# A minibinder for dihydroneopterin aldolase

A methionine on a proline-rich loop stands out at this site on 7,8-dihydroneopterin aldolase from Halanaerobium. A 69-residue minibinder meets the loop and the neighbouring surface mainly through two helices. Every structure and outcome here is computed, and none rests on a binding measurement.

Target sequence: MKNSIALNEMIFYAYHGVRECEKEQGQRFILNFKAEVDFEAAAVNDDLNKTVSYSEVYKVIRKIVEGNKYDLLESLAYKIICDLFTEFSLLDEIEIEVKKPMVPIPGILSSASVKMSRRRTEVEQNA

Starting binder: GSLTKEERKEAERTLRFYVDKAFKKAARFGMTLEEYVAQAAYIVSLYYEDGKYADEVIELGLKLLKERQ

The two are predicted to dock like this:
């Protein structure tokens, strides 16, 4: 990704997980978003209509994360990518990472995560 | 029941890590130290019969936090 926008370390409370207790009690999730945007014209002309608003991207991500209960973090990441491509025509490539900062694993680790990256053409071809 | 002696030792090692992590991260998540450690302990307890012993693991985590304070 040459030219990108990013939203880093977004924290949400949500109910994703395969375990019934995760679905009932919820937990904190950390998300990282990065996307390729050709914003050269916006930068040259100071034109916010030629780029992607990171505040609008955040609102879409929050709605998906807080409004759904997925078993798999992979499914959550995929839904976010698909909806962001639908909502923001200027995005050409999207990377989403979904992190669980607390995991039901006996051990010492900072988090568990799923990272997914897709180009728009990959998603539209499989639709 | 309760955790076995071996399970309790295993959980304690992990909980000490989360207690240390709480001092660094709890405020970022909008949580007190106690809330952070209690949530971490609950999540850890899910490994042991899907949280059957959650109260015991939470009590252990909070005890370890108190020892660090």
């Amino acid at each position: 990704m040459k030219n990108s926008i990013a939203l880093n370390e977004m924290i949400f409370y949500a109910y994703h997980g395969v375990r019934e207790c995760e679905k009932e009690q919820g937990q904190r999730f950390i998300l990282n978003f990065k996307a390729e945007v050709d914003f050269e014209a916006a930068a040259v002309n100071d034109d916010l209509n030629k780029t992607v608003s990171y505040s609008e991207v955040y609102k879409v991500i929050r709605k998906i994360v807080e409004g759904n209960k997925y078993d798999l973090l992979e499914s959550l990441a995929y839904k976010i990518i698909c909806d962001l491509f639908t909502e923001f025509s200027l995005l050409d490539e999207i990377e989403i990472e979904v992190k669980k900062p607390m995991v039901p694993i006996p051990g010492i680790l900072s988090s568990a995560s799923v990272k997914m990256s897709r180009r728009r053409t990959e998603v539209e071809q499989n639709a | 029941g309760s955790l076995t002696k071996e399970e309790r030792k295993e959980a304690e090692r992990t909980l000490r890590f989360y207690v240390d992590k709480a001092f660094k991260k709890a405020a970022r998540f909008g949580m007190t130290l106690e809330e952070y450690v209690a949530q971490a302990a609950y999540i850890v307890s899910l490994y042991y019969e899907d949280g059957k012993y959650a109260d015991e693991v939470i009590e252990l985590g909070l005890k370890l936090l108190k020892e660090r304070q």

The target's methionine, Met102, lies among binder residues Tyr18, Tyr36, Gln39, Ala40 and Ile43. All substitutions are in the binder, and each mutant is built on and compared with the reference, the best design so far.

## The proline-rich loop and its surroundings

Estimate whether valine in place of Thr14 improves, impairs, or maintains binding.

Result: Likely improves, and this mutant becomes the reference. On helix 1, threonine hydrogen-bonds to the backbone of target Gly107, whereas valine rests against both Pro106 and Gly107. Nonpolar contact seems worth more here than the hydrogen bond.

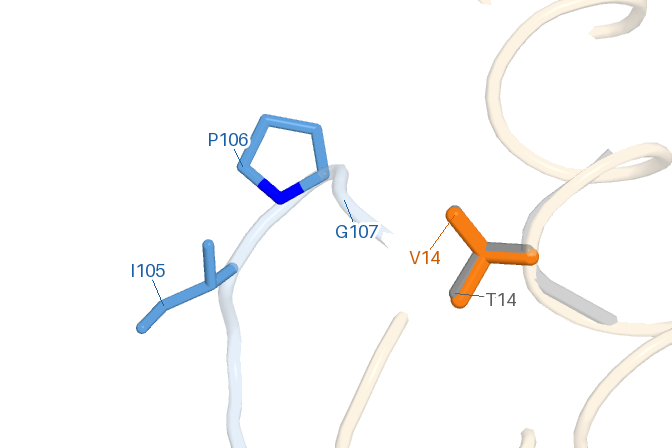
Valine in place of Thr14, with the old side chain gray, the new one orange, and target Ile105, Pro106 and Gly107 blue. Each close-up shows one of several predicted models, with close polar atoms joined by dashes; a bond that most other predictions lack is treated as absent in the text.

Is tyrosine in place of Ala40, with histidine in place of Tyr42, an upgrade?

Result: No, a large predicted downgrade. These helix 2 positions originally touch target Met102 and Gln25, respectively, but the mutant cannot be placed reliably. Tyrosine may crowd the methionine, though either substitution could be responsible.

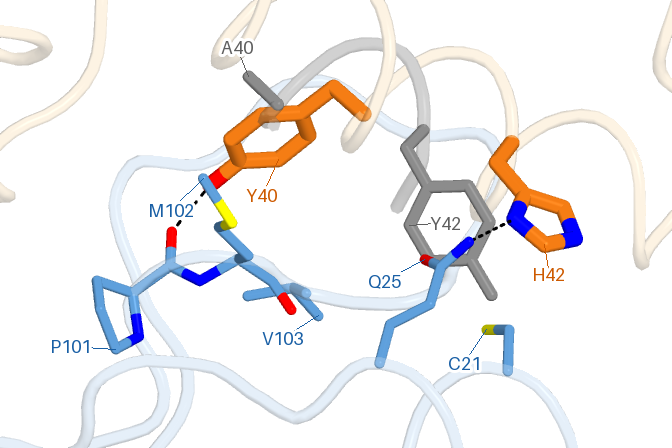
Tyrosine in place of Ala40 and histidine in place of Tyr42, near target Cys21, Gln25 and Met102.

What is your verdict on phenylalanine in place of Lys21: a help, a hindrance, or neither?

Result: A major hindrance to predicted binding. Lysine reaches from helix 1 to hydrogen-bond with the backbone of target Pro101 and Ser110. A phenyl ring cannot donate those bonds, which may explain why no convincing complex emerges.

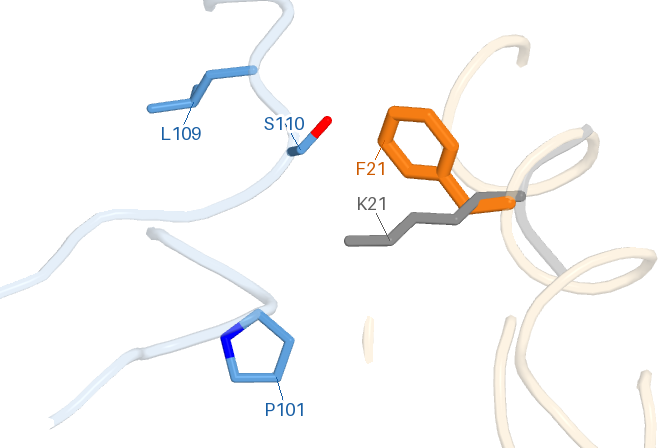
Phenylalanine in place of Lys21, beside target Pro101, Leu109 and Ser110.

How does binding shift, if at all, with tyrosine in place of Phe17 and isoleucine in place of Tyr47?

Result: Predicted binding shifts sharply downward. In the reference, Phe17 covers target Ile108 and Leu109, while Tyr47 meets target Pro104 and Pro106. A hydroxyl may be unwelcome on the first, greasy patch, but the mutant's placement is uncertain and the two effects cannot be separated.

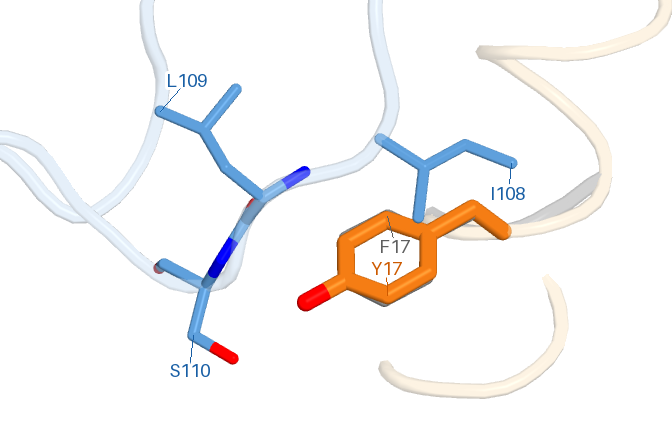
Tyrosine in place of Phe17, laid onto the reference pose beside target Ile108, Leu109 and Ser110.

How does phenylalanine in place of Ile43 compare with the reference in affinity?

Result: It is predicted to fall far short. Isoleucine on helix 2 nestles against target Met102, Val103 and Pro104. The mutant has no dependable bound arrangement, suggesting that a broad, rigid ring fits this space poorly.

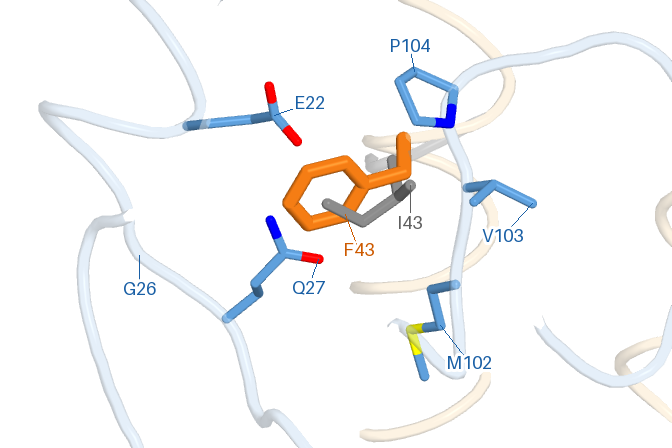
Phenylalanine in place of Ile43, near target Gln27, Met102, Val103 and Pro104.

Estimate whether arginine in place of Tyr18, with tryptophan in place of Tyr47, improves, impairs, or maintains binding.

Result: Likely impairs, severely. Tyr18 both leans on target Met102 and hydrogen-bonds to the backbone of Val103. Arginine may fail at that double role, or tryptophan may crowd the target's prolines. There is no trustworthy model of the complex to settle it.

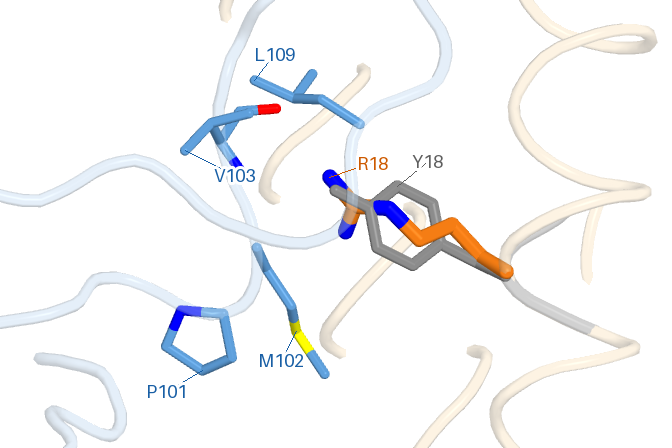
Arginine in place of Tyr18, overlaid on the reference pose near target Met102 and Val103.

## The strands and the adjoining loop

Is leucine in place of Arg28, with alanine in place of Tyr47, an upgrade?

Result: Yes, a predicted upgrade, and both substitutions carry forward. Leucine gives up a salt bridge to target Glu9 and only grazes Ile11. Alanine keeps target Pro106 and exchanges Pro104 for Ile105, while binder Leu46 picks up Pro104. The smaller residue may let helix 2 settle against the loop, although neither substitution is tested alone.

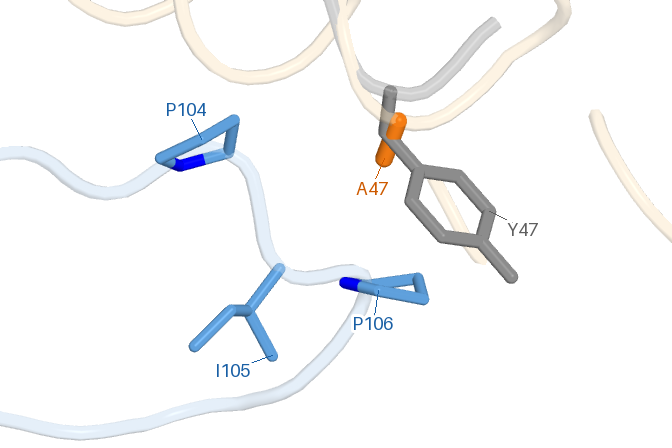
Alanine in place of Tyr47, beside target Pro104, Ile105 and Pro106.

Would you call tyrosine in place of Phe29, with aspartate in place of Gly30, a help, a hindrance, or neither?

Result: Neither, really, by prediction, so the reference stays. Tyrosine retains contact with target Ile11, Arg28 and Pro101, including the backbone hydrogen bond to Arg28, but loses Ile30. The aspartate, in a binder loop, brushes target Arg28, and binder Tyr42 gains target Cys21. Small gains and losses may cancel.

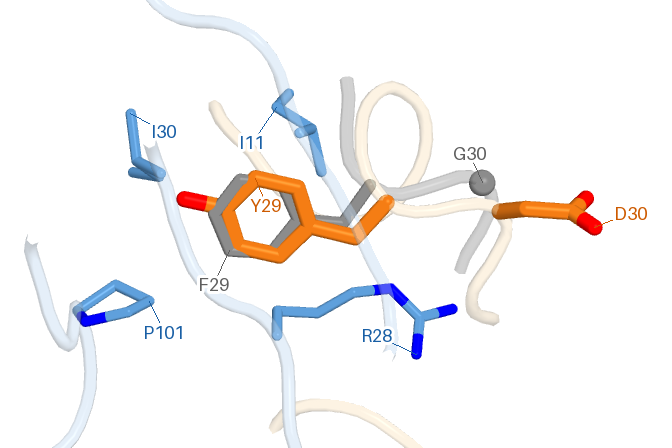
Tyrosine in place of Phe29 and aspartate in place of Gly30, near target Ile11, Arg28, Ile30 and Pro101.

Can you tell how binding shifts, if at all, with serine in place of both Ile43 and Tyr48?

Result: It shifts far downward in the prediction, leaving the binder's position unresolved. Ile43 sits against target Met102 through Pro104, whereas the binder's loop residue Tyr48 only skims target Pro106. Losing isoleucine's hydrophobic bulk is the likelier cause, though unproven.

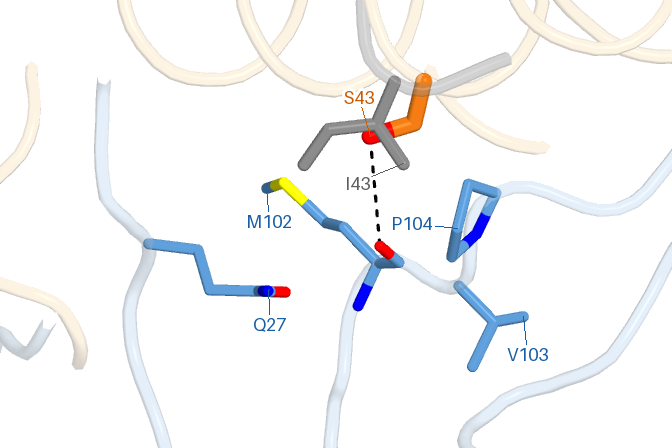
Serine in place of Ile43, near target Gln27, Met102, Val103 and Pro104.

## The flanks of the site

How does glutamate in place of Lys25, with phenylalanine in place of Tyr42, compare with the reference in affinity?

Result: It is predicted to outperform the reference, and takes over that role. On helix 1, lysine has no lasting contact, while glutamate lightly touches target Ile30 and Pro101. Phenylalanine meets target Cys21 as well as tyrosine's partner, Gln25. A less polar ring may suit the cysteine, but the gain belongs to the pair.

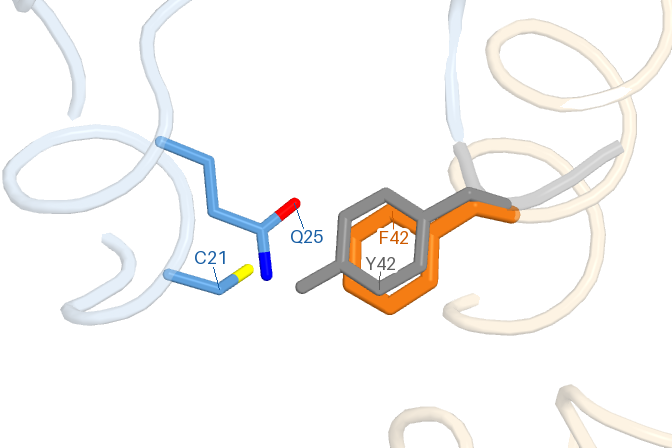
Phenylalanine in place of Tyr42, beside target Cys21 and Gln25.

Estimate whether valine in place of Arg13, with tyrosine in place of Phe29, improves, impairs, or maintains binding.

Result: Likely impairs. Position 13 hardly reaches target Ile108 with either residue, and tyrosine again loses target Ile30. Since the earlier Tyr29 mutant holds level, that loss alone does not explain the decline.

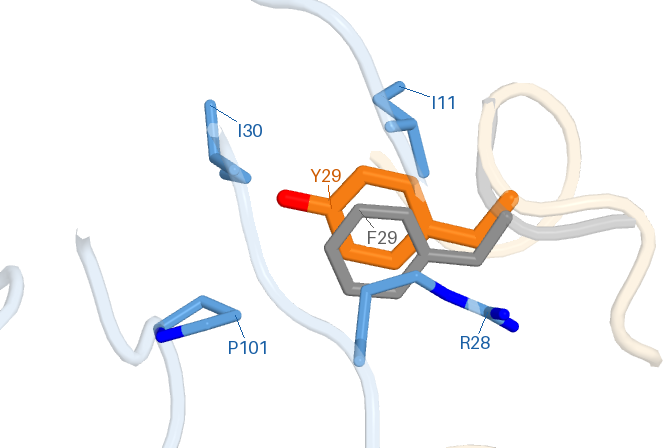
Tyrosine in place of Phe29, among target Ile11, Arg28, Ile30 and Pro101.

Is glutamate in place of Leu46 an upgrade?

Result: No, more of a predicted sidegrade, so leucine stays. From helix 2, both residues touch target Arg19 and Cys21. Glutamate adds a salt bridge to that arginine but loses target Pro104, apparently an even trade.

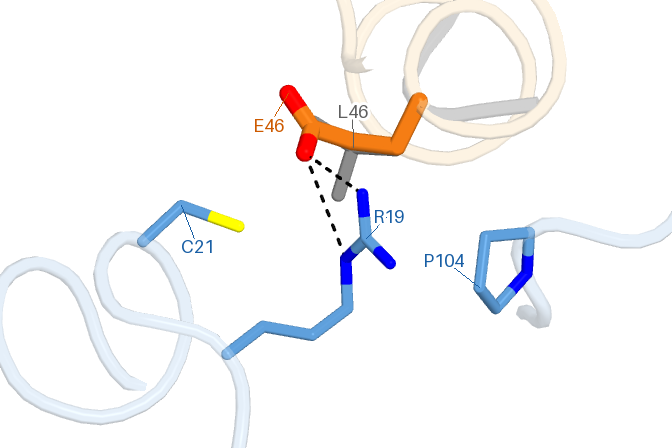
Glutamate in place of Leu46, beside target Arg19, Cys21 and Pro104.

## Around target Pro101 to Pro104

What is your verdict on leucine in place of Lys21: a help, a hindrance, or neither?

Result: A severe hindrance is expected. Leucine cannot make lysine's hydrogen bonds to target Pro101 and Ser110, and no credible binding geometry appears. With aromatic and aliphatic replacements both faring badly, the amino group seems to be what matters.

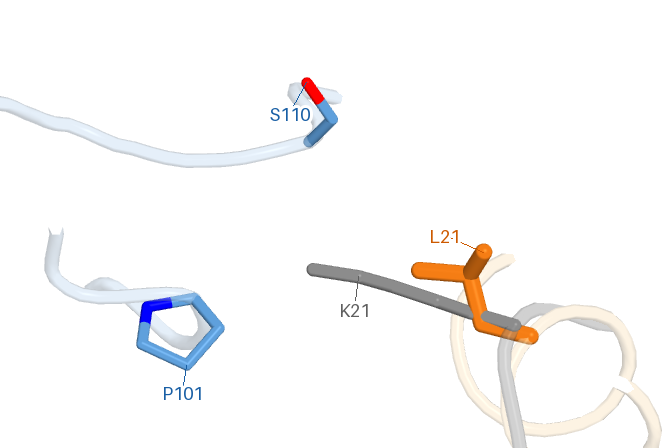
Leucine in place of Lys21, near target Pro101 and Ser110.

How does binding shift, if at all, with methionine in place of Val14 and phenylalanine in place of Ile43?

Result: Computed binding shifts downward. Methionine preserves valine's contacts with target Pro106 and Gly107. Phenylalanine can be placed this time: it keeps target Met102 and reaches Gln27, but abandons Val103 and Pro104. That fits its poor showing alone, though methionine's share is unknown.

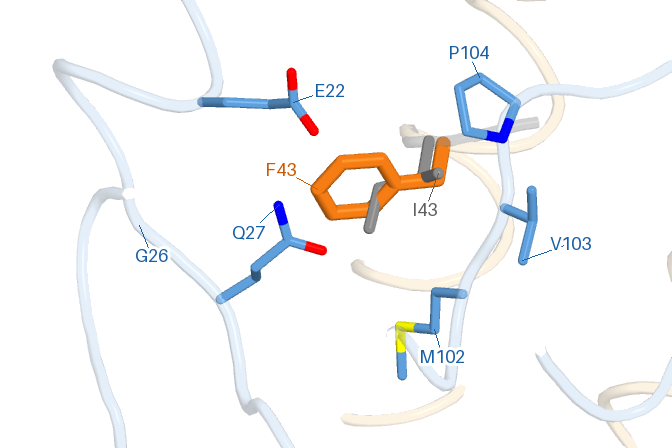
Phenylalanine in place of Ile43, shown with target Gln27, Met102, Val103 and Pro104.

How does isoleucine in place of Phe29, with glutamate in place of Met31, compare with the reference in affinity?

Result: Its modelled affinity falls short. Isoleucine keeps target Ile11 and Arg28 but loses Ile30, Pro101 and the backbone hydrogen bond. In the binder's loop, glutamate replaces methionine's packing against target Arg28 with a salt bridge, which seemingly cannot make up the difference.

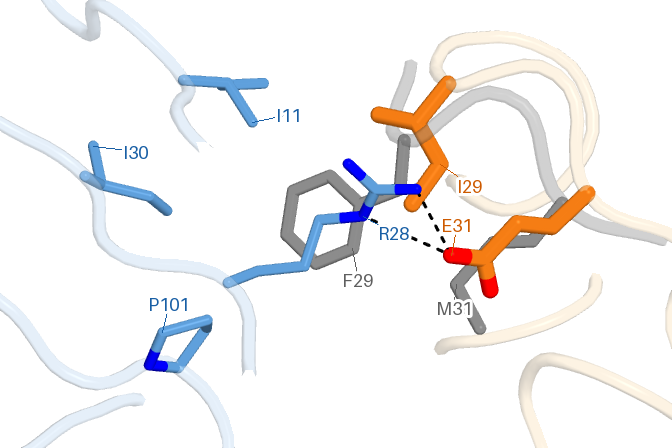
Isoleucine in place of Phe29 and glutamate in place of Met31, near target Ile11, Arg28, Ile30 and Pro101.

Estimate whether isoleucine in place of Arg13, with tyrosine in place of Leu46, improves, impairs, or maintains binding.

Result: Likely maintains, and neither is kept. Isoleucine makes fuller contact with target Ile108 than arginine does, while tyrosine holds target Arg19 and Cys21 but lets go of Pro104. The effects may offset each other.

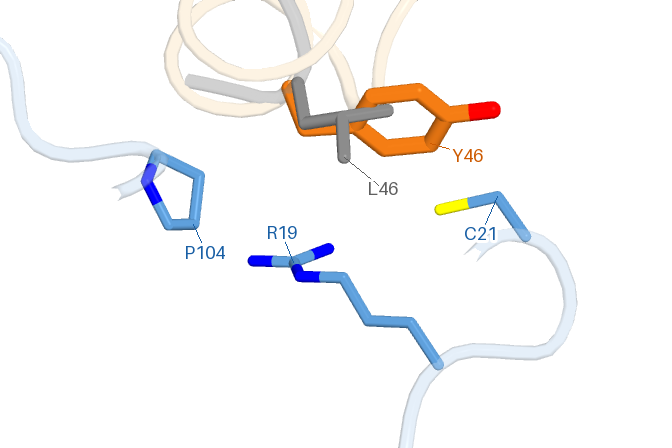
Tyrosine in place of Leu46, beside target Arg19, Cys21 and Pro104.

Is tryptophan in place of Ala40 an upgrade?

Result: No, a steep predicted downgrade. Alanine's methyl group lies against target Met102, and with tryptophan the binder finds no clear seat. There is probably no room for a large ring, consistent with the earlier Tyr40 mutant.

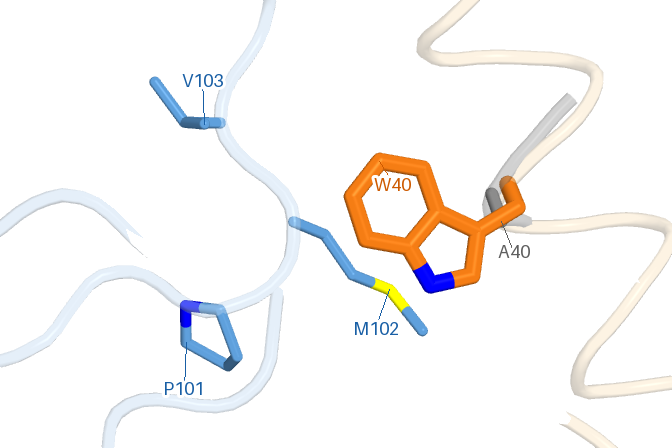
Tryptophan in place of Ala40, near target Pro101, Met102 and Val103.

## The whole interface

The best design carries Val14, Glu25, Leu28, Phe42 and Ala47. Its interface is modelled with confidence, and it is predicted to bind far better than the start.

Final binder: GSLTKEERKEAERVLRFYVDKAFKEAALFGMTLEEYVAQAAFIVSLAYEDGKYADEVIELGLKLLKERQ

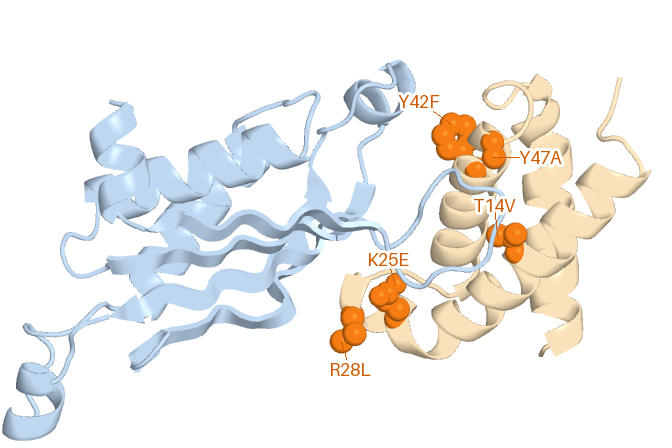
The final complex, with the target pale blue, the binder pale orange, and side chains that differ from the start as orange spheres.

The predictions favor a close, largely nonpolar fit around the target's Met102 loop: a small Ala40, a branched Ile43, and Val14 against target Pro106. They also favor hydrogen bonds to that loop's backbone, from Lys21 and probably Tyr18. On the weaker evidence of paired substitutions, they prefer phenylalanine at binder positions 17, 29 and 42 and alanine at 47, while position 46 accepts varied chemistry.

They argue against bulky rings at binder positions 40 and 43, hydrophobic replacements for Lys21, and probably a small polar residue at 43. Neither mutant that adds a salt bridge improves predicted binding, so shape and backbone hydrogen bonding appear to come first on this target.